A minibinder for shikimate kinase

How can a small helical protein cover a surface where oily side chains lie among hydroxyls, amides and charges? This site on shikimate kinase from Bacilli is built mainly from helices and mixes all of these. Burying nonpolar surface is generally favorable, but a polar group that loses its water needs a new partner.

Target sequence: MNDNPFYIVGFMGTGKSTLFSFLKEYGEVIDLDLVIESMTGMEIATYFDRYGESAFRDVESKVLQQVTADYILTGGGVVERSENICWMRERGTMIHLNLPFDMCWERIKDSARPLVKRGREDVHALFQRRDQLYRKASVSIDASQSPEDIAKQIIRIKGEKV

Starting binder sequence: GLEEFRGYSHEYFLRFLKAETQEELERIFLEFIKIYKEIASQEGEEEQEKARKYYKEAKKNYFRFNPELRRLTQ

Modelled complex:
Amino acid sequence: MNDNPFYIVGFMGTGKSTLFSFLKEYGEVIDLDLVIESMTGMEIATYFDRYGESAFRDVESKVLQQVTADYILTGGGVVERSENICWMRERGTMIHLNLPFDMCWERIKDSARPLVKRGREDVHALFQRRDQLYRKASVSIDASQSPEDIAKQIIRIKGEKV
Amino acid sequence: GLEEFRGYSHEYFLRFLKAETQEELERIFLEFIKIYKEIASQEGEEEQEKARKYYKEAKKNYFRFNPELRRLTQ
């Protein structure tokens, strides 16, 4: 058991959920959003609509501090609270999946996600603000690579920090 | 039914996140188990299966949050 969780952050469209399948073969993987959905019994979007973003961020921060695994996949908005960034950097290693906005947009533009339905301009503004927060990560990885190559790079980095 | 269980489970989860003692955490977890058992006994086969899947996943997460809770299920 290692004491250095890898917290994987990135904007929507960077392929975090795809990485789950690849990373599972090399260690324990937790998807924070799925844990929250499992415990609340509702999708994240429904939680936002019913209780508001602030309530969701409260739950997200508490769950982030209570889980541990070899790899922890986080929601795109986890960086909205500086305490979460501090936690991820101090408790483990914060890994940014770095993908240009145009590529993120091409992957998500047909999504039913409420944020996407607000339009490209609004999503781009959100990307620009969060990108500054993601850059506080310990390591940045080019997310235009294949999911397999991204996973191999993450695994190699974690092996170097053992 | 399942929707009723999900509502109680959500409420217990929020209380769990706010709890400050091991005793409180254990009490909340035991209440979660109890309500699952009450609701599961009242449902048809399909609804029981959905509730069981939800219950198993939630319980797995409770163990992630606090491994000592495993003692209460043995």
């Amino acid at each position: 058991m290692n004491d250095n969780p890898f917290y994987i952050v990135g904007f929507m469209g960077t392929g975090k959920s795809t990485l789950f399948s690849f990373l599972k073969e090399y260690g324990e993987v937790i998807d924070l959003d799925l844990v929250i959905e499992s415990m609340t019994g509702m999708e994240i979007a429904t939680y936002f609509d019913r209780y508001g973003e602030s309530a969701f961020r409260d739950v997200e921060s508490k769950v982030l501090q209570q889980v541990t695994a070899d790899y922890i996949l986080t929601g795109g908005g986890v960086v909205e609270r500086s305490e979460n960034i501090c936690w991820m950097r101090e408790r483990g290693t914060m890994i940014h999946l770095n993908l240009p906005f145009d590529m993120c947009w091409e992957r998500i533009k047909d999504s039913a996600r409420p944020l996407v339905k607000r339009g490209r301009e609004d999503v781009h503004a959100l990307f620009q603000r969060r990108d500054q927060l993601y850059r506080k990560a310990s390591v940045s990885i080019d997310a235009s690579q294949s999911p397999e190559d991204i996973a191999k790079q993450i695994i190699r980095i974690k092996g170097e920090k053992v | 039914g399942l929707e009723e269980f999900r509502g109680y489970s959500h409420e217990y989860f929020l209380r769990f996140l706010k709890a400050e003692t091991q005793e409180e955490l254990e009490r909340i977890f035991l209440e979660f188990i109890k309500i699952y058992k009450e609701i599961a006994s009242q449902e048809g086969e399909e609804e029981q299966e959905k509730a069981r899947k939800y219950y198993k996943e939630a319980k797995k997460n409770y163990f992630r949050f606090n491994p000592e809770l495993r003692r209460l299920t043995q």

All structures and outcomes here are computed by a predictive model rather than measured, and real binding may differ. At the start, the binder's first and third helices lie across the target around its Met39. Each round compares one binder mutation with the running best, initially the starting design.

1. What does S9W do in the binder's first helix? Prediction: The variant is far less likely to bind, by the model. Ser9 only grazes the target's Met39, and with Trp9 the binder cannot be placed reliably. The bulky indole may not fit here, though there is no trustworthy structure to confirm a clash.

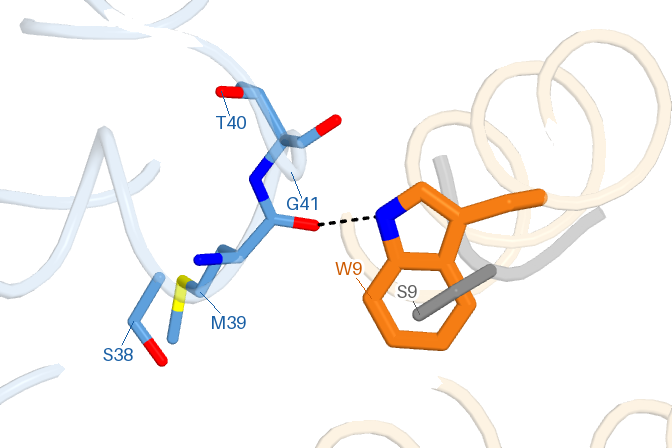
S9W is shown with the old side chain in gray, the new one in orange, and target residues Ser38, Met39, Thr40 and Gly41 in blue. Each close-up shows one of several predicted models, with close polar atoms joined by dashes; the discussion ignores those that don't recur across predictions.

2. How does H10T fare, one position along? Prediction: It is far inferior by the score. The binder's His10 rests against Thr40, Tyr47 and Tyr51 of the target, whereas the threonine variant has no dependable bound arrangement. A short, branched side chain probably cannot reach the tyrosines as the imidazole ring does.

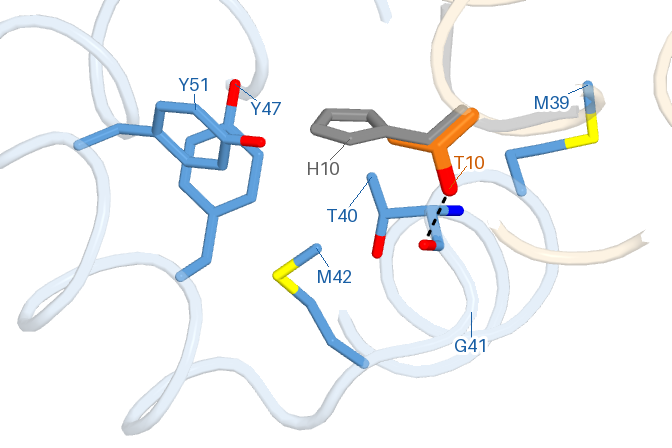
H10T is shown near target residues Thr40, Tyr47 and Tyr51.

3. What follows from R64M in the binder's third helix? Prediction: The calculation disfavors it. Arg64 forms a salt bridge with the target's Glu28 and leans on its Ile30. Methionine keeps a long side chain but drops the charge, and the binder's position becomes uncertain. The lost ion pair may matter in this version of the design.

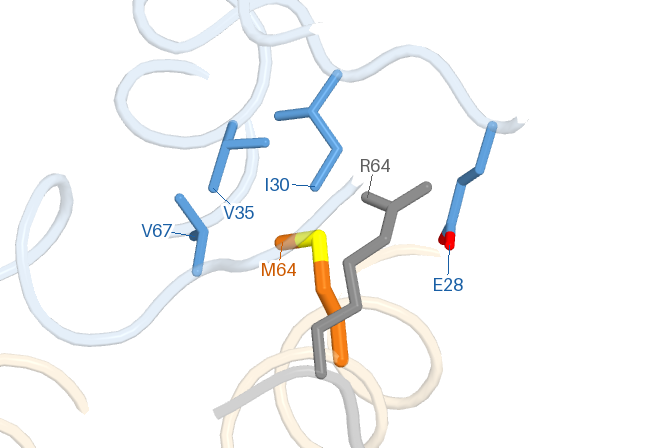
R64M is shown with target residues Glu28, Ile30, Val35 and Val67.

4. What is the effect of Y62V, in the same helix? Prediction: By the model, binding becomes much less likely. The binder's Tyr62 lies against the target's Met39, and valine leaves no credible complex. Aromatic rings pair well with methionine, and valine may be too short to supply that cover.

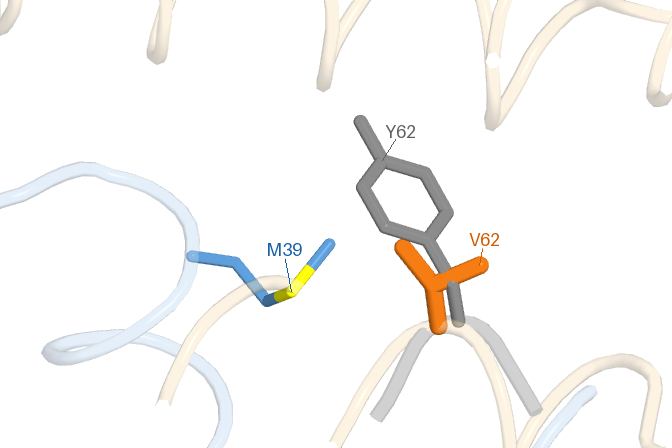
Y62V is shown beside the target's Met39.

5. What happens with H10S? Prediction: It is strongly disfavored by the calculation. Serine replaces the ring that meets the target's Thr40, Tyr47 and Tyr51, and the model cannot settle on a placement. Together with round 2, this suggests that a small hydroxyl side chain cannot stand in for histidine's size and shape.

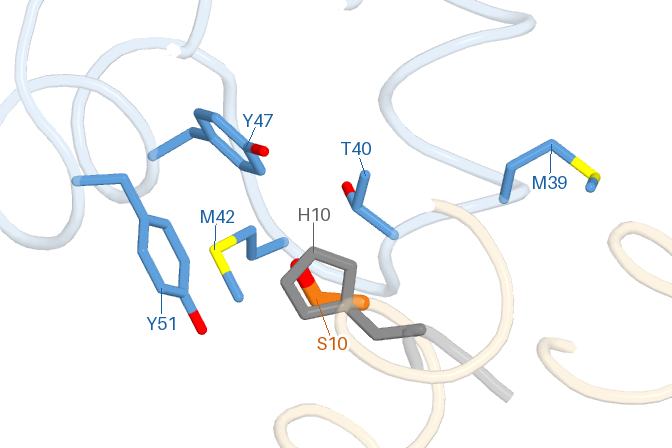
H10S is shown with target residues Met39, Thr40, Met42, Tyr47 and Tyr51.

6. How does the design respond to L25K in its second helix? Prediction: It is more likely to bind, by the model, and becomes the running best. Leu25 has no consistent contact with the target, while Lys25 donates a hydrogen bond to the target's Gln66. Hydrogen bonds also appear from the backbone of binder Leu17 to target Gln66, and from that of binder Arg64 to target Thr68, although binder Phe65 loses touch with Gln66. The added polar links plausibly account for the gain.

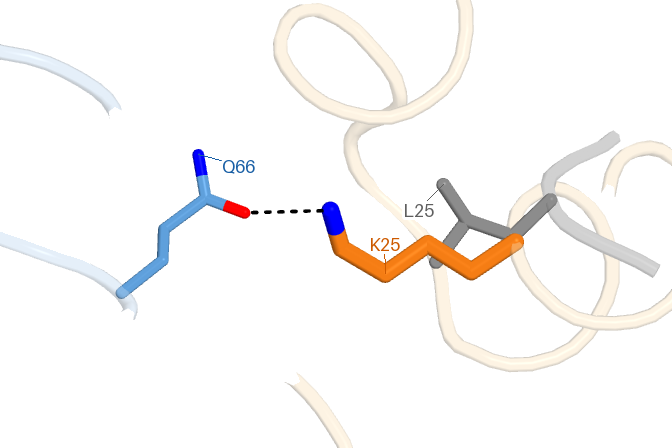
L25K is shown beside the target's Gln66.

7. What comes of Y62F, which removes a hydroxyl? Prediction: The score rates it inferior to the running best. Either ring contacts the target's Met39. Elsewhere, binder His10 gains a hydrogen bond to target Tyr47, and binder Phe65 trades target Met39 for Gln66. These shifts do not clearly explain the decline, but an aromatic ring alone seems insufficient at this position.

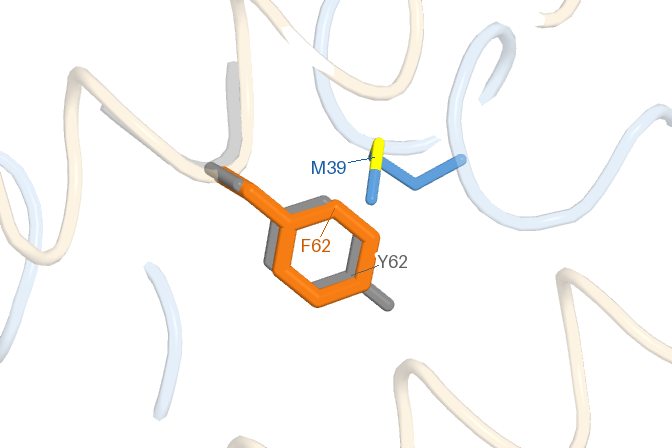
Y62F is shown next to the target's Met39.

8. How does N61L, in the binder's third helix, compare? Prediction: This mutation is disfavored by the calculation. Asn61 touches the target's Val35 and Met39 and hydrogen-bonds to its Ser38. Leu61 touches Ser38 and Met39 but cannot form that bond. The binder's Phe13 also loses target Thr40, and its Ala58 and Phe65 lose target Met39, so the amide may help seat the surrounding side chains.

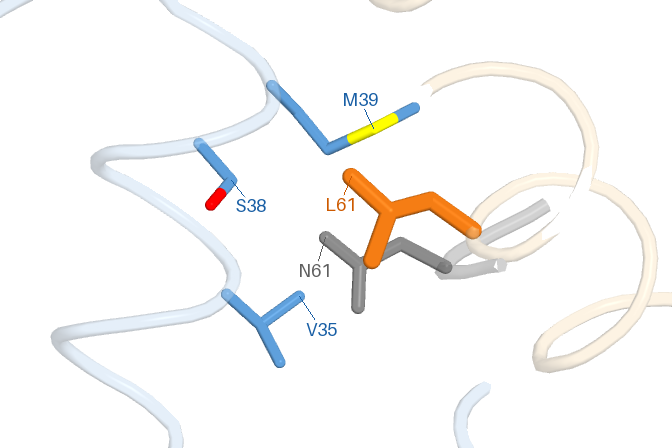
N61L is shown with target residues Val35, Ser38 and Met39.

9. What does S9N change? Prediction: The variant is superior by the score, and S9N joins L25K in the running best. Like serine, Asn9 only brushes the target's Met39. The new contacts lie elsewhere: binder Lys18 meets target Lys62, and binder Glu57 hydrogen-bonds to target Ser38. The benefit is therefore probably indirect, perhaps a small adjustment in how the helices sit.

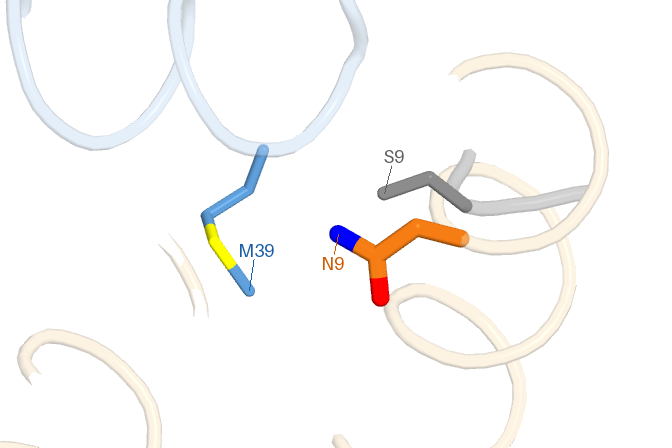
S9N is shown near the target's Met39.

10. Where does F65L, at the end of the binder's third helix, leave the design? Prediction: The calculation favors it, and it is carried forward. In this comparison, Phe65 contacts the target's Val35, Met39, Gln66 and Val67, while Leu65 sits against its Val63, Gln66 and Val67. The smaller, branched side chain may fit better among these valines. The gain comes even though binder Arg64 loses its salt bridge to target Glu28.

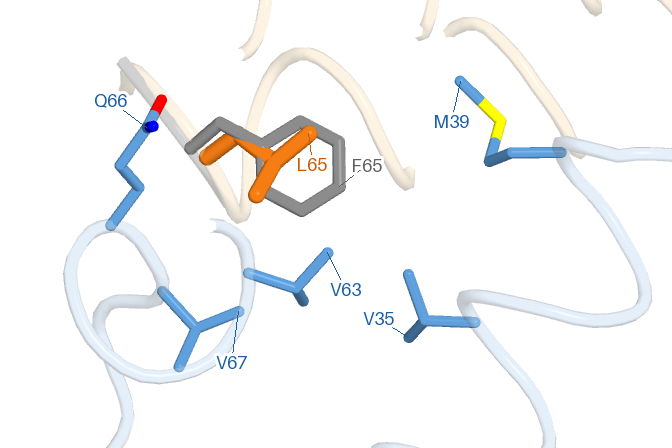
F65L is shown among target residues Val35, Met39, Val63, Gln66 and Val67.

11. What happens when E57D shortens an acidic side chain in the same helix? Prediction: The design is about as likely to bind, by the model, and the running best keeps Glu57. Glutamate hydrogen-bonds to the target's Ser38, whereas aspartate makes no lasting contact. That bond appears to add little, perhaps because water can replace it.

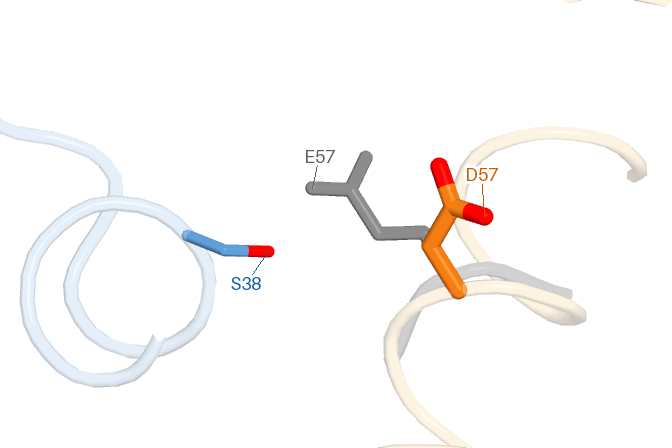
E57D is shown beside the target's Ser38.

12. How does L17A fare in the binder's first helix? Prediction: By the score, it is far inferior. Leu17 nestles against the target's Lys62 and Val63. Alanine keeps the backbone hydrogen bond to target Gln66 but gives up that packing. The binder's Lys18, Tyr54 and Ala58 also lose their respective contacts with target Lys62, Ser38 and Met39. Leucine's nonpolar bulk seems to steady the wider interface.

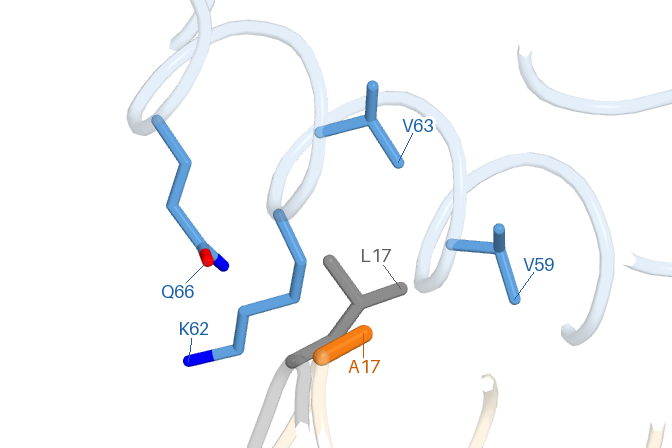
L17A is shown with target residues Val59, Lys62, Val63 and Gln66.

13. What is the result of R64I? Prediction: The calculation has no clear preference, so Arg64 stays. Both residues touch the target's Ile30 and bond to its Thr68 through their backbone. Isoleucine adds contact with target Val67, while binder Ala58 loses target Met39. Unlike in round 3, arginine has no salt bridge to give up, which may be why removing the charge is tolerated here.

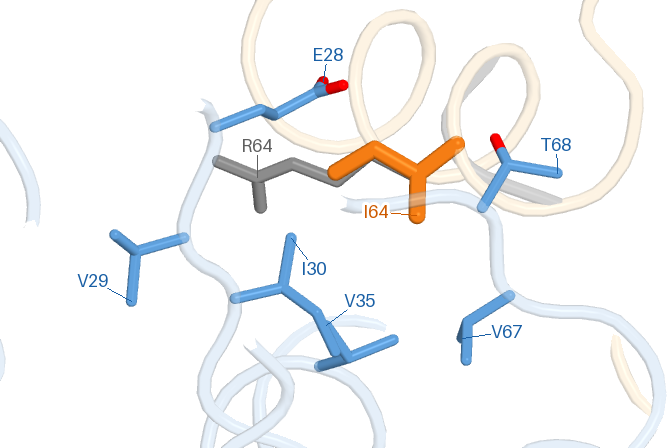
R64I is shown near target residues Glu28, Ile30, Val67 and Thr68.

14. What does L17D do? Prediction: It makes binding far less likely, by the model. Leu17 covers the target's Lys62 and Val63 and bonds through its backbone to target Gln66, but Asp17 yields no reliable complex. Although a lysine might seem to invite an acid, this result and round 12 suggest that the patch needs hydrocarbon contact.

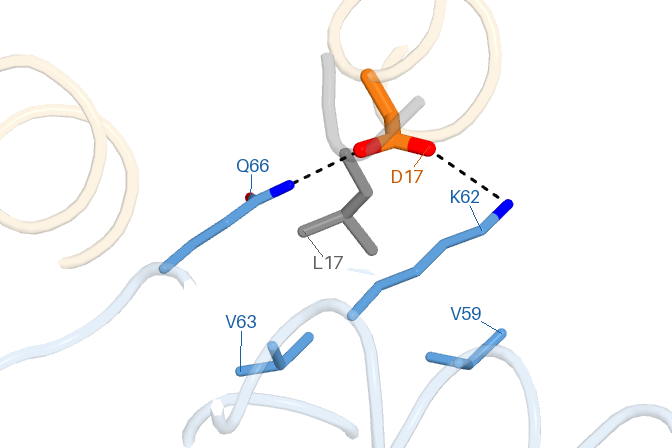
L17D is shown among target residues Val59, Lys62, Val63 and Gln66.

15. How does L65M compare? Prediction: The two are about level by the score, and Leu65 is retained. Leucine meets the target's Val63, Gln66 and Val67, while methionine keeps only Gln66. Binder Leu17 gains target Val59, and binder Pro67 loses target Thr68. The changes may partly offset each other, though the contacts do not fully explain the tie.

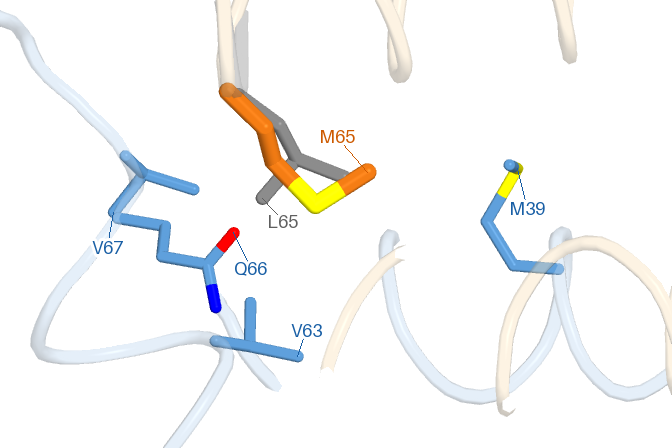
L65M is shown with target residues Met39, Val63, Gln66 and Val67.

16. What follows from A58E in the binder's third helix? Prediction: The calculation strongly disfavors it. Ala58 sits against the target's Met39. Glu58 touches both Ser38 and Met39 of the target, hydrogen-bonding to the serine and to the methionine's backbone. Binder Leu65 also reaches Met39, but binder Tyr54 loses its bond to the Ser38 backbone. Crowding a charge into this space probably costs more than the new bonds return.

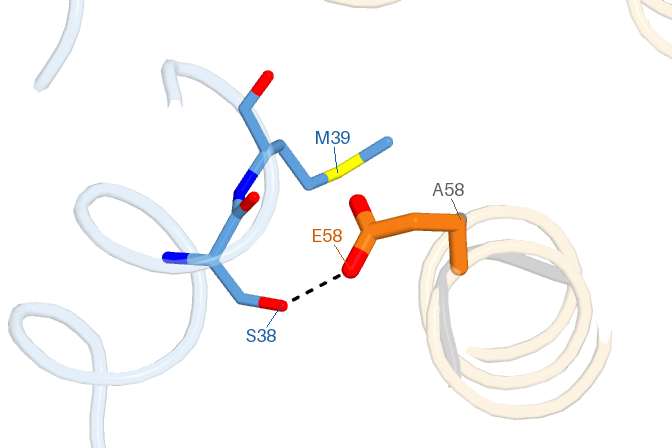
A58E is shown beside target residues Ser38 and Met39.

The best design overall carries S9N, L25K and F65L. It is far superior to the start by the score, and its interface is predicted with confidence.

Final binder sequence: GLEEFRGYNHEYFLRFLKAETQEEKERIFLEFIKIYKEIASQEGEEEQEKARKYYKEAKKNYFRLNPELRRLTQ

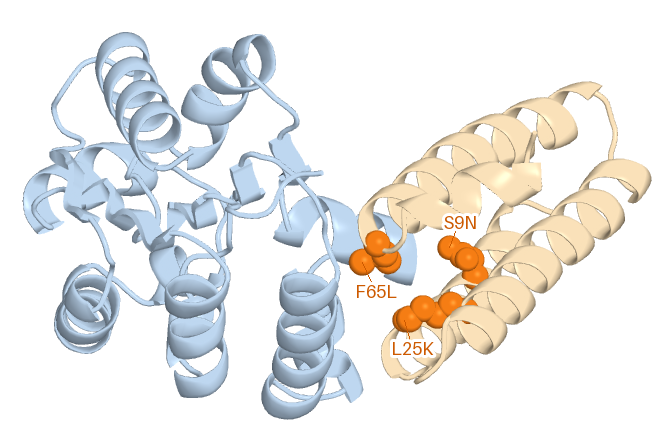
The whole final complex is shown with the target in pale blue, the binder in pale orange, and the side chains that differ from the start as orange spheres.

What does this target want from a binder? On the binder's first helix, the predictions favor the His10 ring against target Thr40 and Tyr51, and nonpolar Leu17 against target Lys62 and Val63. The binder's Phe13 also lies across the site, though no round tests it. Around the target's Met39, they favor a small Ala58, the amide of Asn61 and a Tyr62 complete with its hydroxyl, all on the binder's third helix.

Near the target's Gln66, the predictions favor lysine at binder position 25 and leucine or methionine at 65. Asparagine is preferred at binder position 9. With the three retained mutations in place, position 57 accepts either acid and position 64 accepts arginine or isoleucine.

The binder changes to avoid, according to the predictions, are tryptophan at 9, small hydroxyl side chains at 10, alanine or aspartate at 17, glutamate at 58, leucine at 61, and valine or phenylalanine at 62. Methionine at 64 is also disfavored in the starting design, where it removes a salt bridge.